The target is a phage-related protein from Pseudomonas: MSHDENRKTRTRFIAKEIVFCPGAEKELKALPEAHQISFMHNLNLVANGMDPTLGIDHLESAGAGVIELKINGKPAFRCIYYNKLPGKVVVVHATPKTTNGSDPKILKLVKLRLKAYLSKP

The starting nanobody, numbered sequentially along its chain, is: ELQLVESGGGLVQAGGSLTVSCAASGFTSLVSTFGWSRQAPGKERELVAGIIFEIMVAYADTVKGRFTISRDNAKNTLYLQMNSLKPEDTAMYYCARSSSYEFNNIEKYNYWGQGTQVTVSG

Modelled complex:
């Protein structure tokens, strides 16, 4: 049994693990490389308890803790994550966005994936 | 073709420092995920450090603050600088690569080298 002072000190703060719902990593990798890097950088900030530098929206209709990272432009891009699972930042969906405002297809997919992911034992 | 070759292991006194290196042929993309794992006798392999995009790093709690992972894309080389070494750091150290962005999940690392032995005495 280790007499581990490091374990005692780490009760102050531990970085969360970035994980992906099925399908979400492939979606992120399909985006332009610069956007992949920017989204992953921001997810890593969140995993370390810091605020993202990208603009965000709270997707309240998909549930508390569901957040959308935004890259604006033509096309715009979105990366949706869930931050209420202990120890994890769950990437739920990544996609170009061609619609203004709320996108019902995005919301439907996010709800479906998150429900399936959280129902696993 | 993907190849990972570790070097720089050896015997070092407790409290000492050592850098291990990994030559990684064919890895020029910033989006590639690399890591270091280790396996001590009688123990399971554990991920020690991961790096993605040259700058986003994660460490096992047991090595945080003592170990530094880095990558030099110009040399296609991954490094693990190990400071304040302890006898419990004695292990075979493996360089690893993943196609996944889950860079702190050992189960996603599916390419690895033959390892380099680090032995910490004393």
């Amino acid at each position: 049994m280790s007499h581990d002072e490091n374990r005692k000190t780490r009760t102050r703060f531990i970085a969360k693990e970035i994980v992906f719902c099925p399908g979400a990593e492939k979606e992120l990798k399909a985006l332009p490389e610069a956007h992949q890097i920017s989204f992953m950088h921001n997810l890593n900030l969140v995993a370390n308890g810091m605020d993202p530098t990208l603009g965000i929206d709270h997707l309240e209709s998909a549930g508390a803790g569901v957040i959308e990272l935004k890259i604006n432009g033509k096309p715009a891009f979105r990366c949706i994550y869930y931050n209420k699972l202990p120890g994890k930042v769950v990437v739920v969906h990544a996609t170009p966005k061609t619609t203004n405002g709320s996108d019902p297809k995005i919301l439907k997919l996010v709800k479906l994936r998150l429900k399936a992911y959280l129902s696993k034992p | 073709e993907l190849q990972l070759v570790e070097s720089g292991g050896g015997l070092v006194q407790a409290g000492g420092s050592l850098t291990v290196s990994c030559a990684a042929s064919g890895f020029t993309s910033l989006v590639s995920t690399f890591g270091w794992s280790r396996q001590a006798p009688g123990k399971e392999r554990e991920l020690v450090a991961g790096i993605i995009f040259e700058i986003m790093v994660a460490y096992a709690d047991t090595v945080k603050g003592r170990f530094t992972i880095s990558r030099d894309n110009a040399k296609n080389t991954l490094y693990l600088q190990m400071n304040s070494l302890k006898p419990e750091d004695t292990a075979m150290y493996y360089c690893a690569r993943s196609s996944s962005y889950e860079f702190n999940n050992i189960e996603k690392y599916n390419y690895w080298g033959q390892g380099t032995q680090v032995t910490v005495s004393g």

All structures and binding effects here are computed rather than measured, and may be mistaken.

## Step 1: F53Q

We begin with F53Q in the binder's CDR2, and predicted affinity falls sharply. Phe53 rests against Ile37 and Met40 on a target helix, while the glutamine variant yields no reliable pose. A polar amide may be a poor match for this greasy patch.

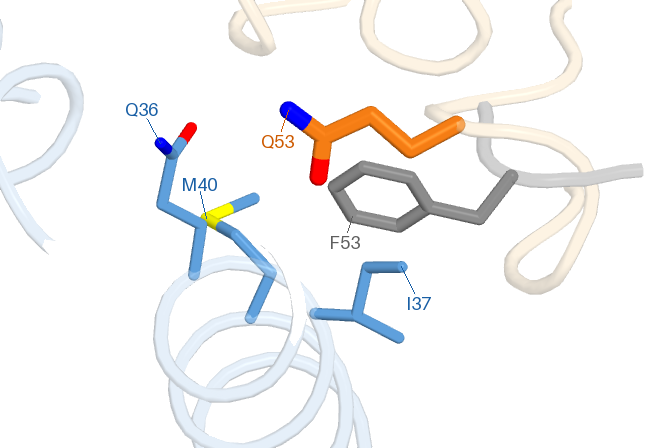
F53Q laid onto the earlier pose, with the old side chain gray, the new one orange, and target Gln36, Ile37 and Met40 blue. In every panel, a dashed line is a polar contact in that particular model; some don't hold up in repeat predictions, and the text doesn't count them.

## Step 2: N104Y

N104Y, in CDR3, underperforms the start by a wide margin in silico. Asn104 lies against Glu17 on a target strand. With tyrosine, the binder cannot be placed confidently, perhaps because the ring needs too much room.

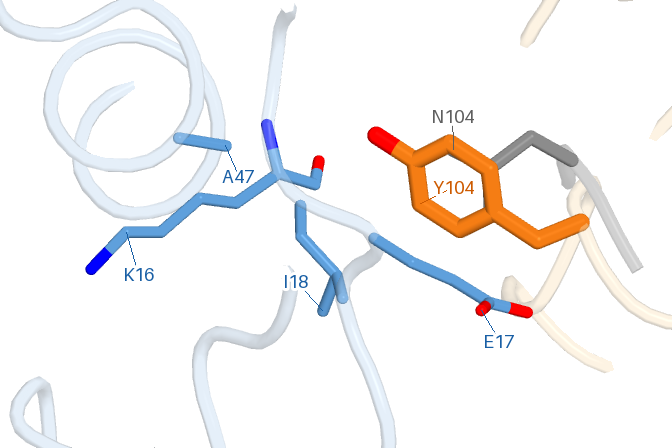
N104Y laid onto the earlier pose, near target Lys16, Glu17 and Ile18.

## Step 3: L30I

With L30I in CDR1, predicted affinity is essentially unchanged. Leu30 has no lasting contact, and isoleucine only grazes target Glu33. Binder Asn104 gains a hydrogen bond to the backbone of target Ile18, without evident benefit. We stay with the start.

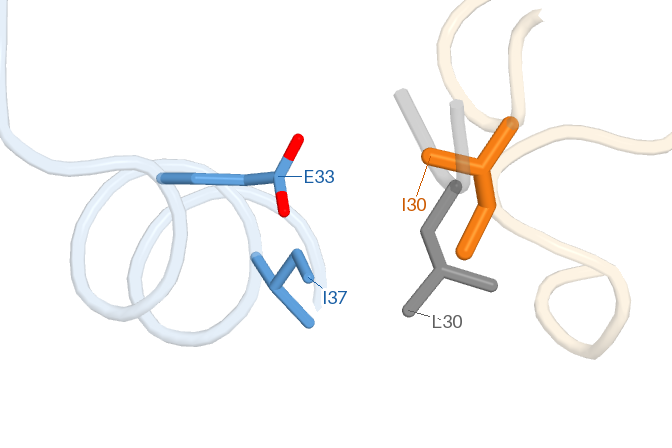
L30I beside target Glu33 and Ile37.

## Step 4: S100D

Predicted affinity falls steeply with S100D in CDR3. Ser100 hydrogen-bonds to target Glu25, and the variant has no dependable pose. Aspartate would put one negative charge beside another, so repulsion is a plausible cause.

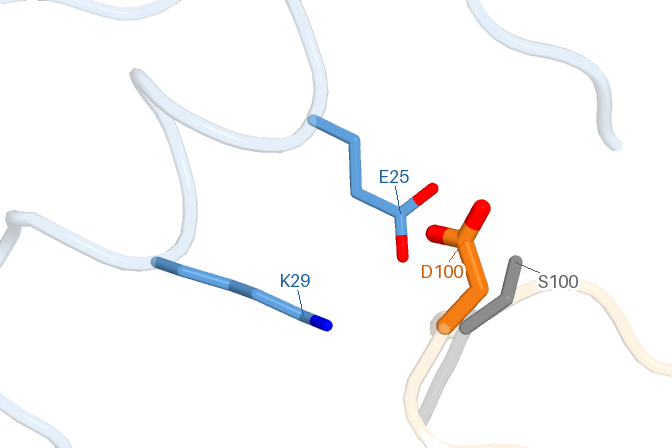
S100D laid onto the earlier pose, near target Glu25 and Lys29.

## Step 5: E102S

E102S, also in CDR3, underperforms in silico. Glu102 sits near the like charge of target Glu25, but it also leans on target Val19 and Phe20 and hydrogen-bonds to the latter's backbone. Serine instead bonds to the backbone of target Ile18, as does binder Asn104. The lost contacts apparently outweigh any relief from repulsion.

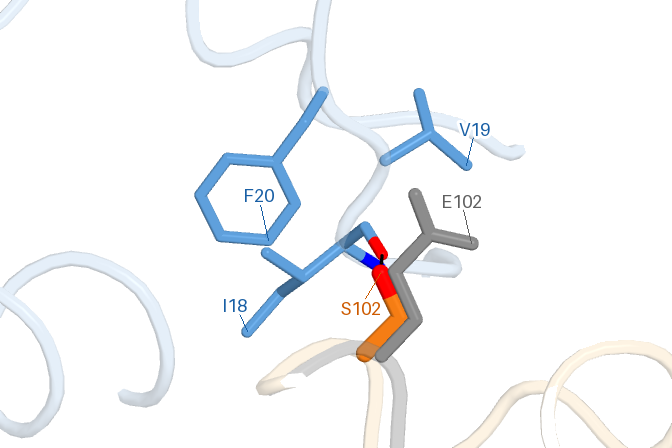
E102S beside target Ile18, Val19 and Phe20.

## Step 6: N104T

Next comes N104T, and predicted affinity rises sharply. The residue's contact shifts from target Glu17 to Phe13 in a target loop, and binder Asp61 gains packing against target Arg12. Threonine is compact, and its methyl group may suit the aromatic ring. This becomes the best design so far.

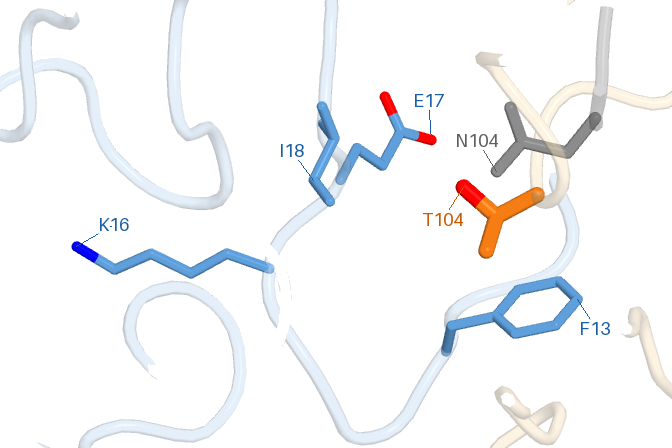
N104T among target Phe13, Lys16, Glu17 and Ile18.

## Step 7: F53L

F53L greatly underperforms the best design so far in silico. Leucine is hydrophobic too, and touches the same target residues as phenylalanine, Ile37 and Met40. The contacts do not explain the loss.

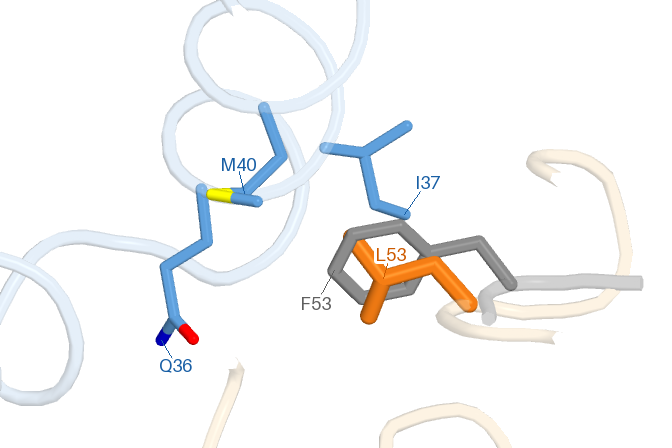
F53L beside target Gln36, Ile37 and Met40.

## Step 8: M56F

When CDR2 receives M56F, predicted affinity falls. Met56 reaches target Met40, His41 and Asn44, whereas phenylalanine keeps only the last two. A broad, rigid ring may fit this helix less well than an aliphatic chain.

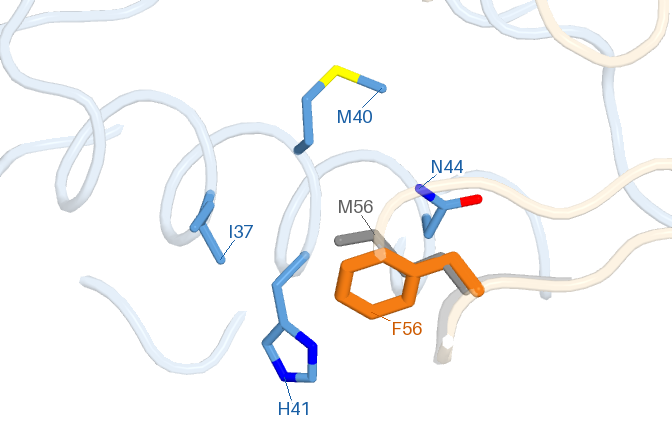
M56F beside target Met40, His41 and Asn44.

## Step 9: L30S and F53G

Together, L30S and F53G outperform the best design so far in silico, and we carry both forward. Glycine gives up the packing on target Ile37 and Met40, while Ser30, unlike leucine, brushes target Glu33 and Ile37. Binder Val31 now meets target Ile37, and binder Ala60 meets target Phe13. Removing the ring altogether may let the binder settle differently, but we cannot credit either substitution alone.

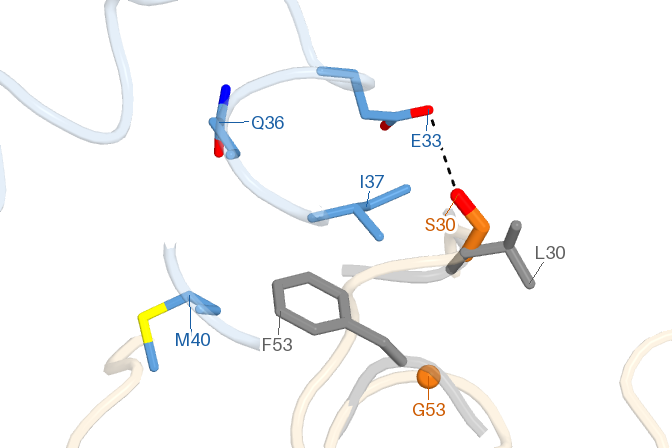
F53G and L30S near target Glu33, Ile37 and Met40.

## Step 10: Y101L and E102S

Pair Y101L with E102S in CDR3, and predicted affinity falls. Leucine keeps tyrosine's packing against target Phe20, Leu28, Lys29 and Met40, but loses its hydrogen bond to target Gln36. Ser102 again trades glutamate's contacts for a bond to target Ile18. Binder Asn105 gains a hydrogen bond to target Glu17, while binder Tyr59 loses its backbone bond with target Ile14. E102S alone is unfavorable in step 5, so leucine's share is unclear.

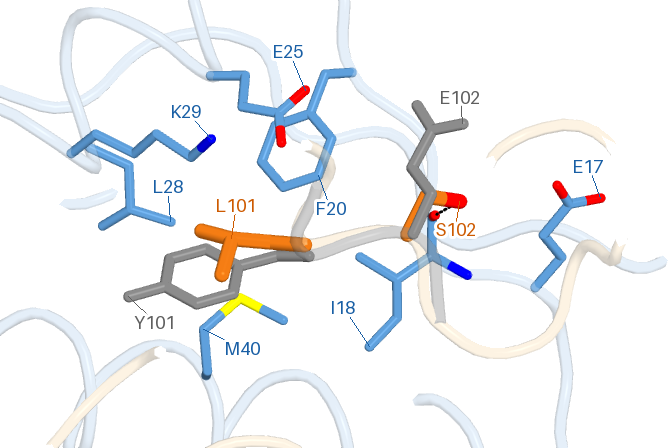
Y101L and E102S near target Ile18, Phe20, Leu28 and Met40.

## Step 11: Y59F and E102K

Y59F in CDR2 and E102K in CDR3 jointly underperform in silico, by a large margin. Tyr59 bonds to target Ile14 through its backbone, which phenylalanine could also do, while Glu102 lies along target Val19 and Phe20. Lysine might disturb that fit, despite the nearby negative charge of target Glu25. With two substitutions and no trustworthy pose, the cause stays open.

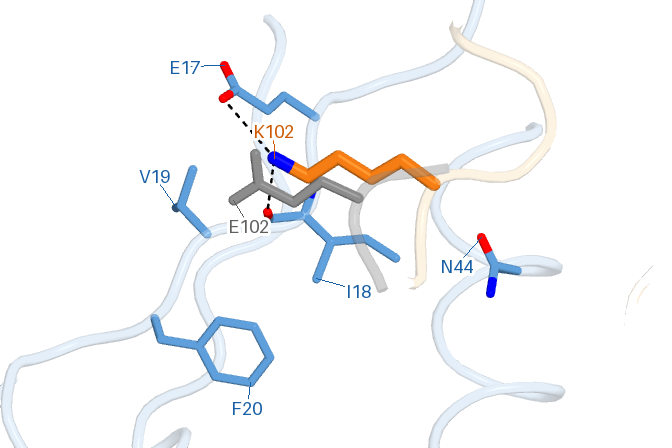
E102K near target Ile18, Val19 and Phe20.

## Step 12: S100D

S100D returns, now on the best design so far, and predicted affinity again falls heavily. Serine's hydrogen bond to target Glu25 gives way to an uncertain complex. The same result in two backgrounds supports the inference of charge repulsion.

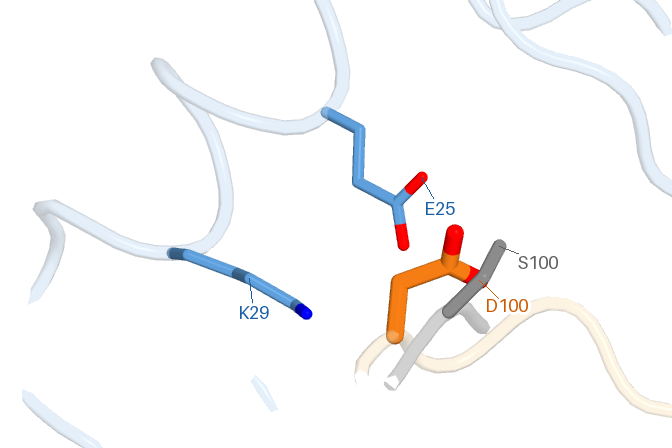
S100D superimposed on the earlier pose, beside target Glu25 and Lys29.

## Step 13: M56I and T104N

M56I with T104N leaves predicted affinity about level, and neither is kept. Ile56 adds target Ile37 and Asn44 to methionine's contacts with Met40 and His41, and the backbone of binder Val57 bonds to that same Asn44. Asn104 retains target Phe13 and adds Glu17. Given step 6, a gain at 56 could be offsetting a loss at 104, though the pair cannot establish that.

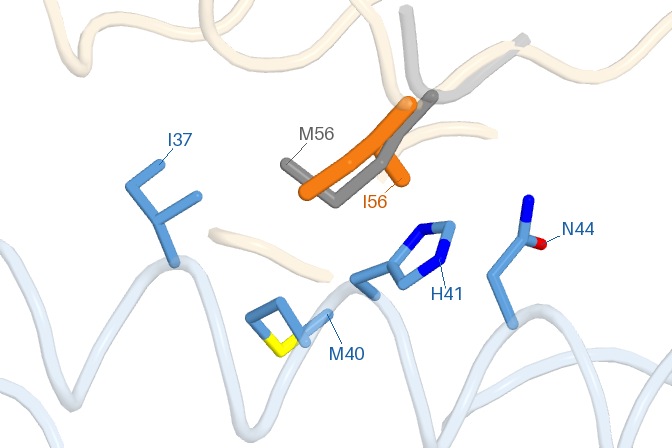
M56I beside target Ile37, Met40, His41 and Asn44.

## Step 14: M56V and Y101F

With M56V and Y101F, predicted affinity rises, giving a new best design so far. Val56 keeps target Met40 and His41 and adds Asn44. Phe101 preserves tyrosine's other contacts and packs against target Gln36 instead of hydrogen-bonding to it. Binder Val31 and Ile52 gain packing on target Gln36 and Met40, respectively, and the backbone of binder Leu47 bonds to target Thr11. Smaller nonpolar side chains may allow a closer fit, but their effects cannot be separated.

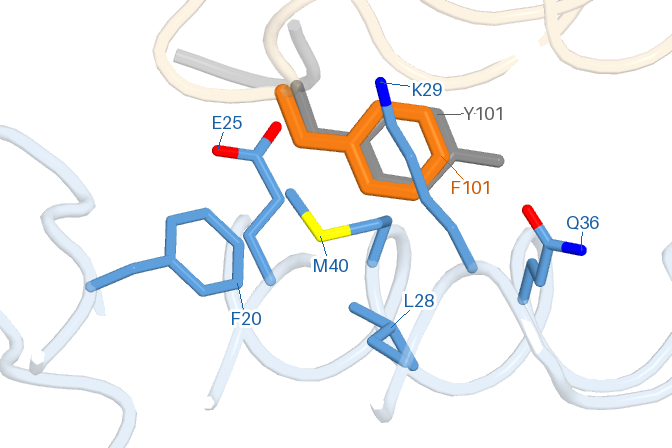
Y101F among target Phe20, Leu28, Lys29, Gln36 and Met40.

## Step 15: N105D

N105D, in CDR3, underperforms severely in silico. Asn105 hydrogen-bonds to target Arg10, so you might expect aspartate to form a salt bridge, yet it holds no stable contact. Perhaps the neutral amide, which can also donate hydrogen bonds, helps position the loop.

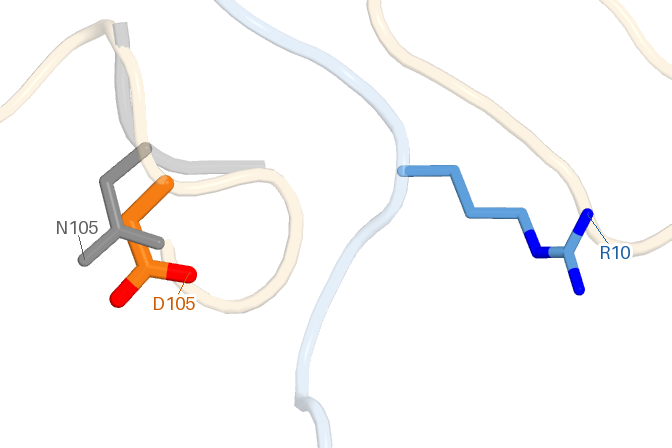
N105D near target Arg10.

## Step 16: Y59R

After Y59R, predicted affinity falls. Both side chains only skim target Phe13 and Ile14. Elsewhere, binder Val57 and Phe103 pick up target Asn44 and Ile18, respectively, but binder Val56 loses target Met40, His41 and Asn44. The cost may therefore be indirect, through a shift of CDR2.

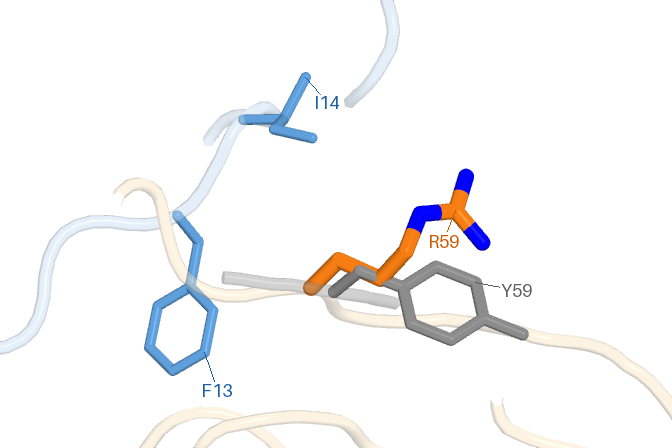
Y59R beside target Phe13 and Ile14.

## What the predictions favor

The best design overall comes from step 14. It carries L30S, F53G, M56V, Y101F and N104T, and far outperforms the start in silico: ELQLVESGGGLVQAGGSLTVSCAASGFTSSVSTFGWSRQAPGKERELVAGIIGEIVVAYADTVKGRFTISRDNAKNTLYLQMNSLKPEDTAMYYCARSSSFEFTNIEKYNYWGQGTQVTVSG

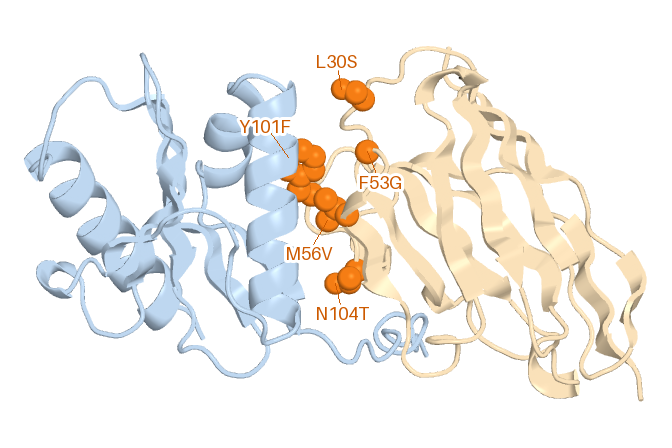
The final complex, with the target pale blue, the binder pale orange, and side chains that differ from the start as orange spheres.

So what does this target want? In CDR3, the predictions favor a hydrophobic ring at 101, nestled among target Phe20, Leu28 and Met40. On either side, they favor serine at 100, bonding to target Glu25, and glutamate at 102, along the target strand. Compact threonine at 104 and neutral asparagine at 105 engage the target loop at Phe13 and Arg10, and the binder's framework adds contacts along that loop.

Against the target helix running from Glu33 to Asn44, the favored design offers aliphatic side chains at 31, 52, 55 and 56. Valine at 56 is supported only together with phenylalanine at 101, as is serine at 30 with glycine at 53.

The predictions argue against aspartate at binder positions 100 and 105, bulky rings at 56 and 104, glutamine or leucine at 53, arginine at 59, and shortening 102 to serine.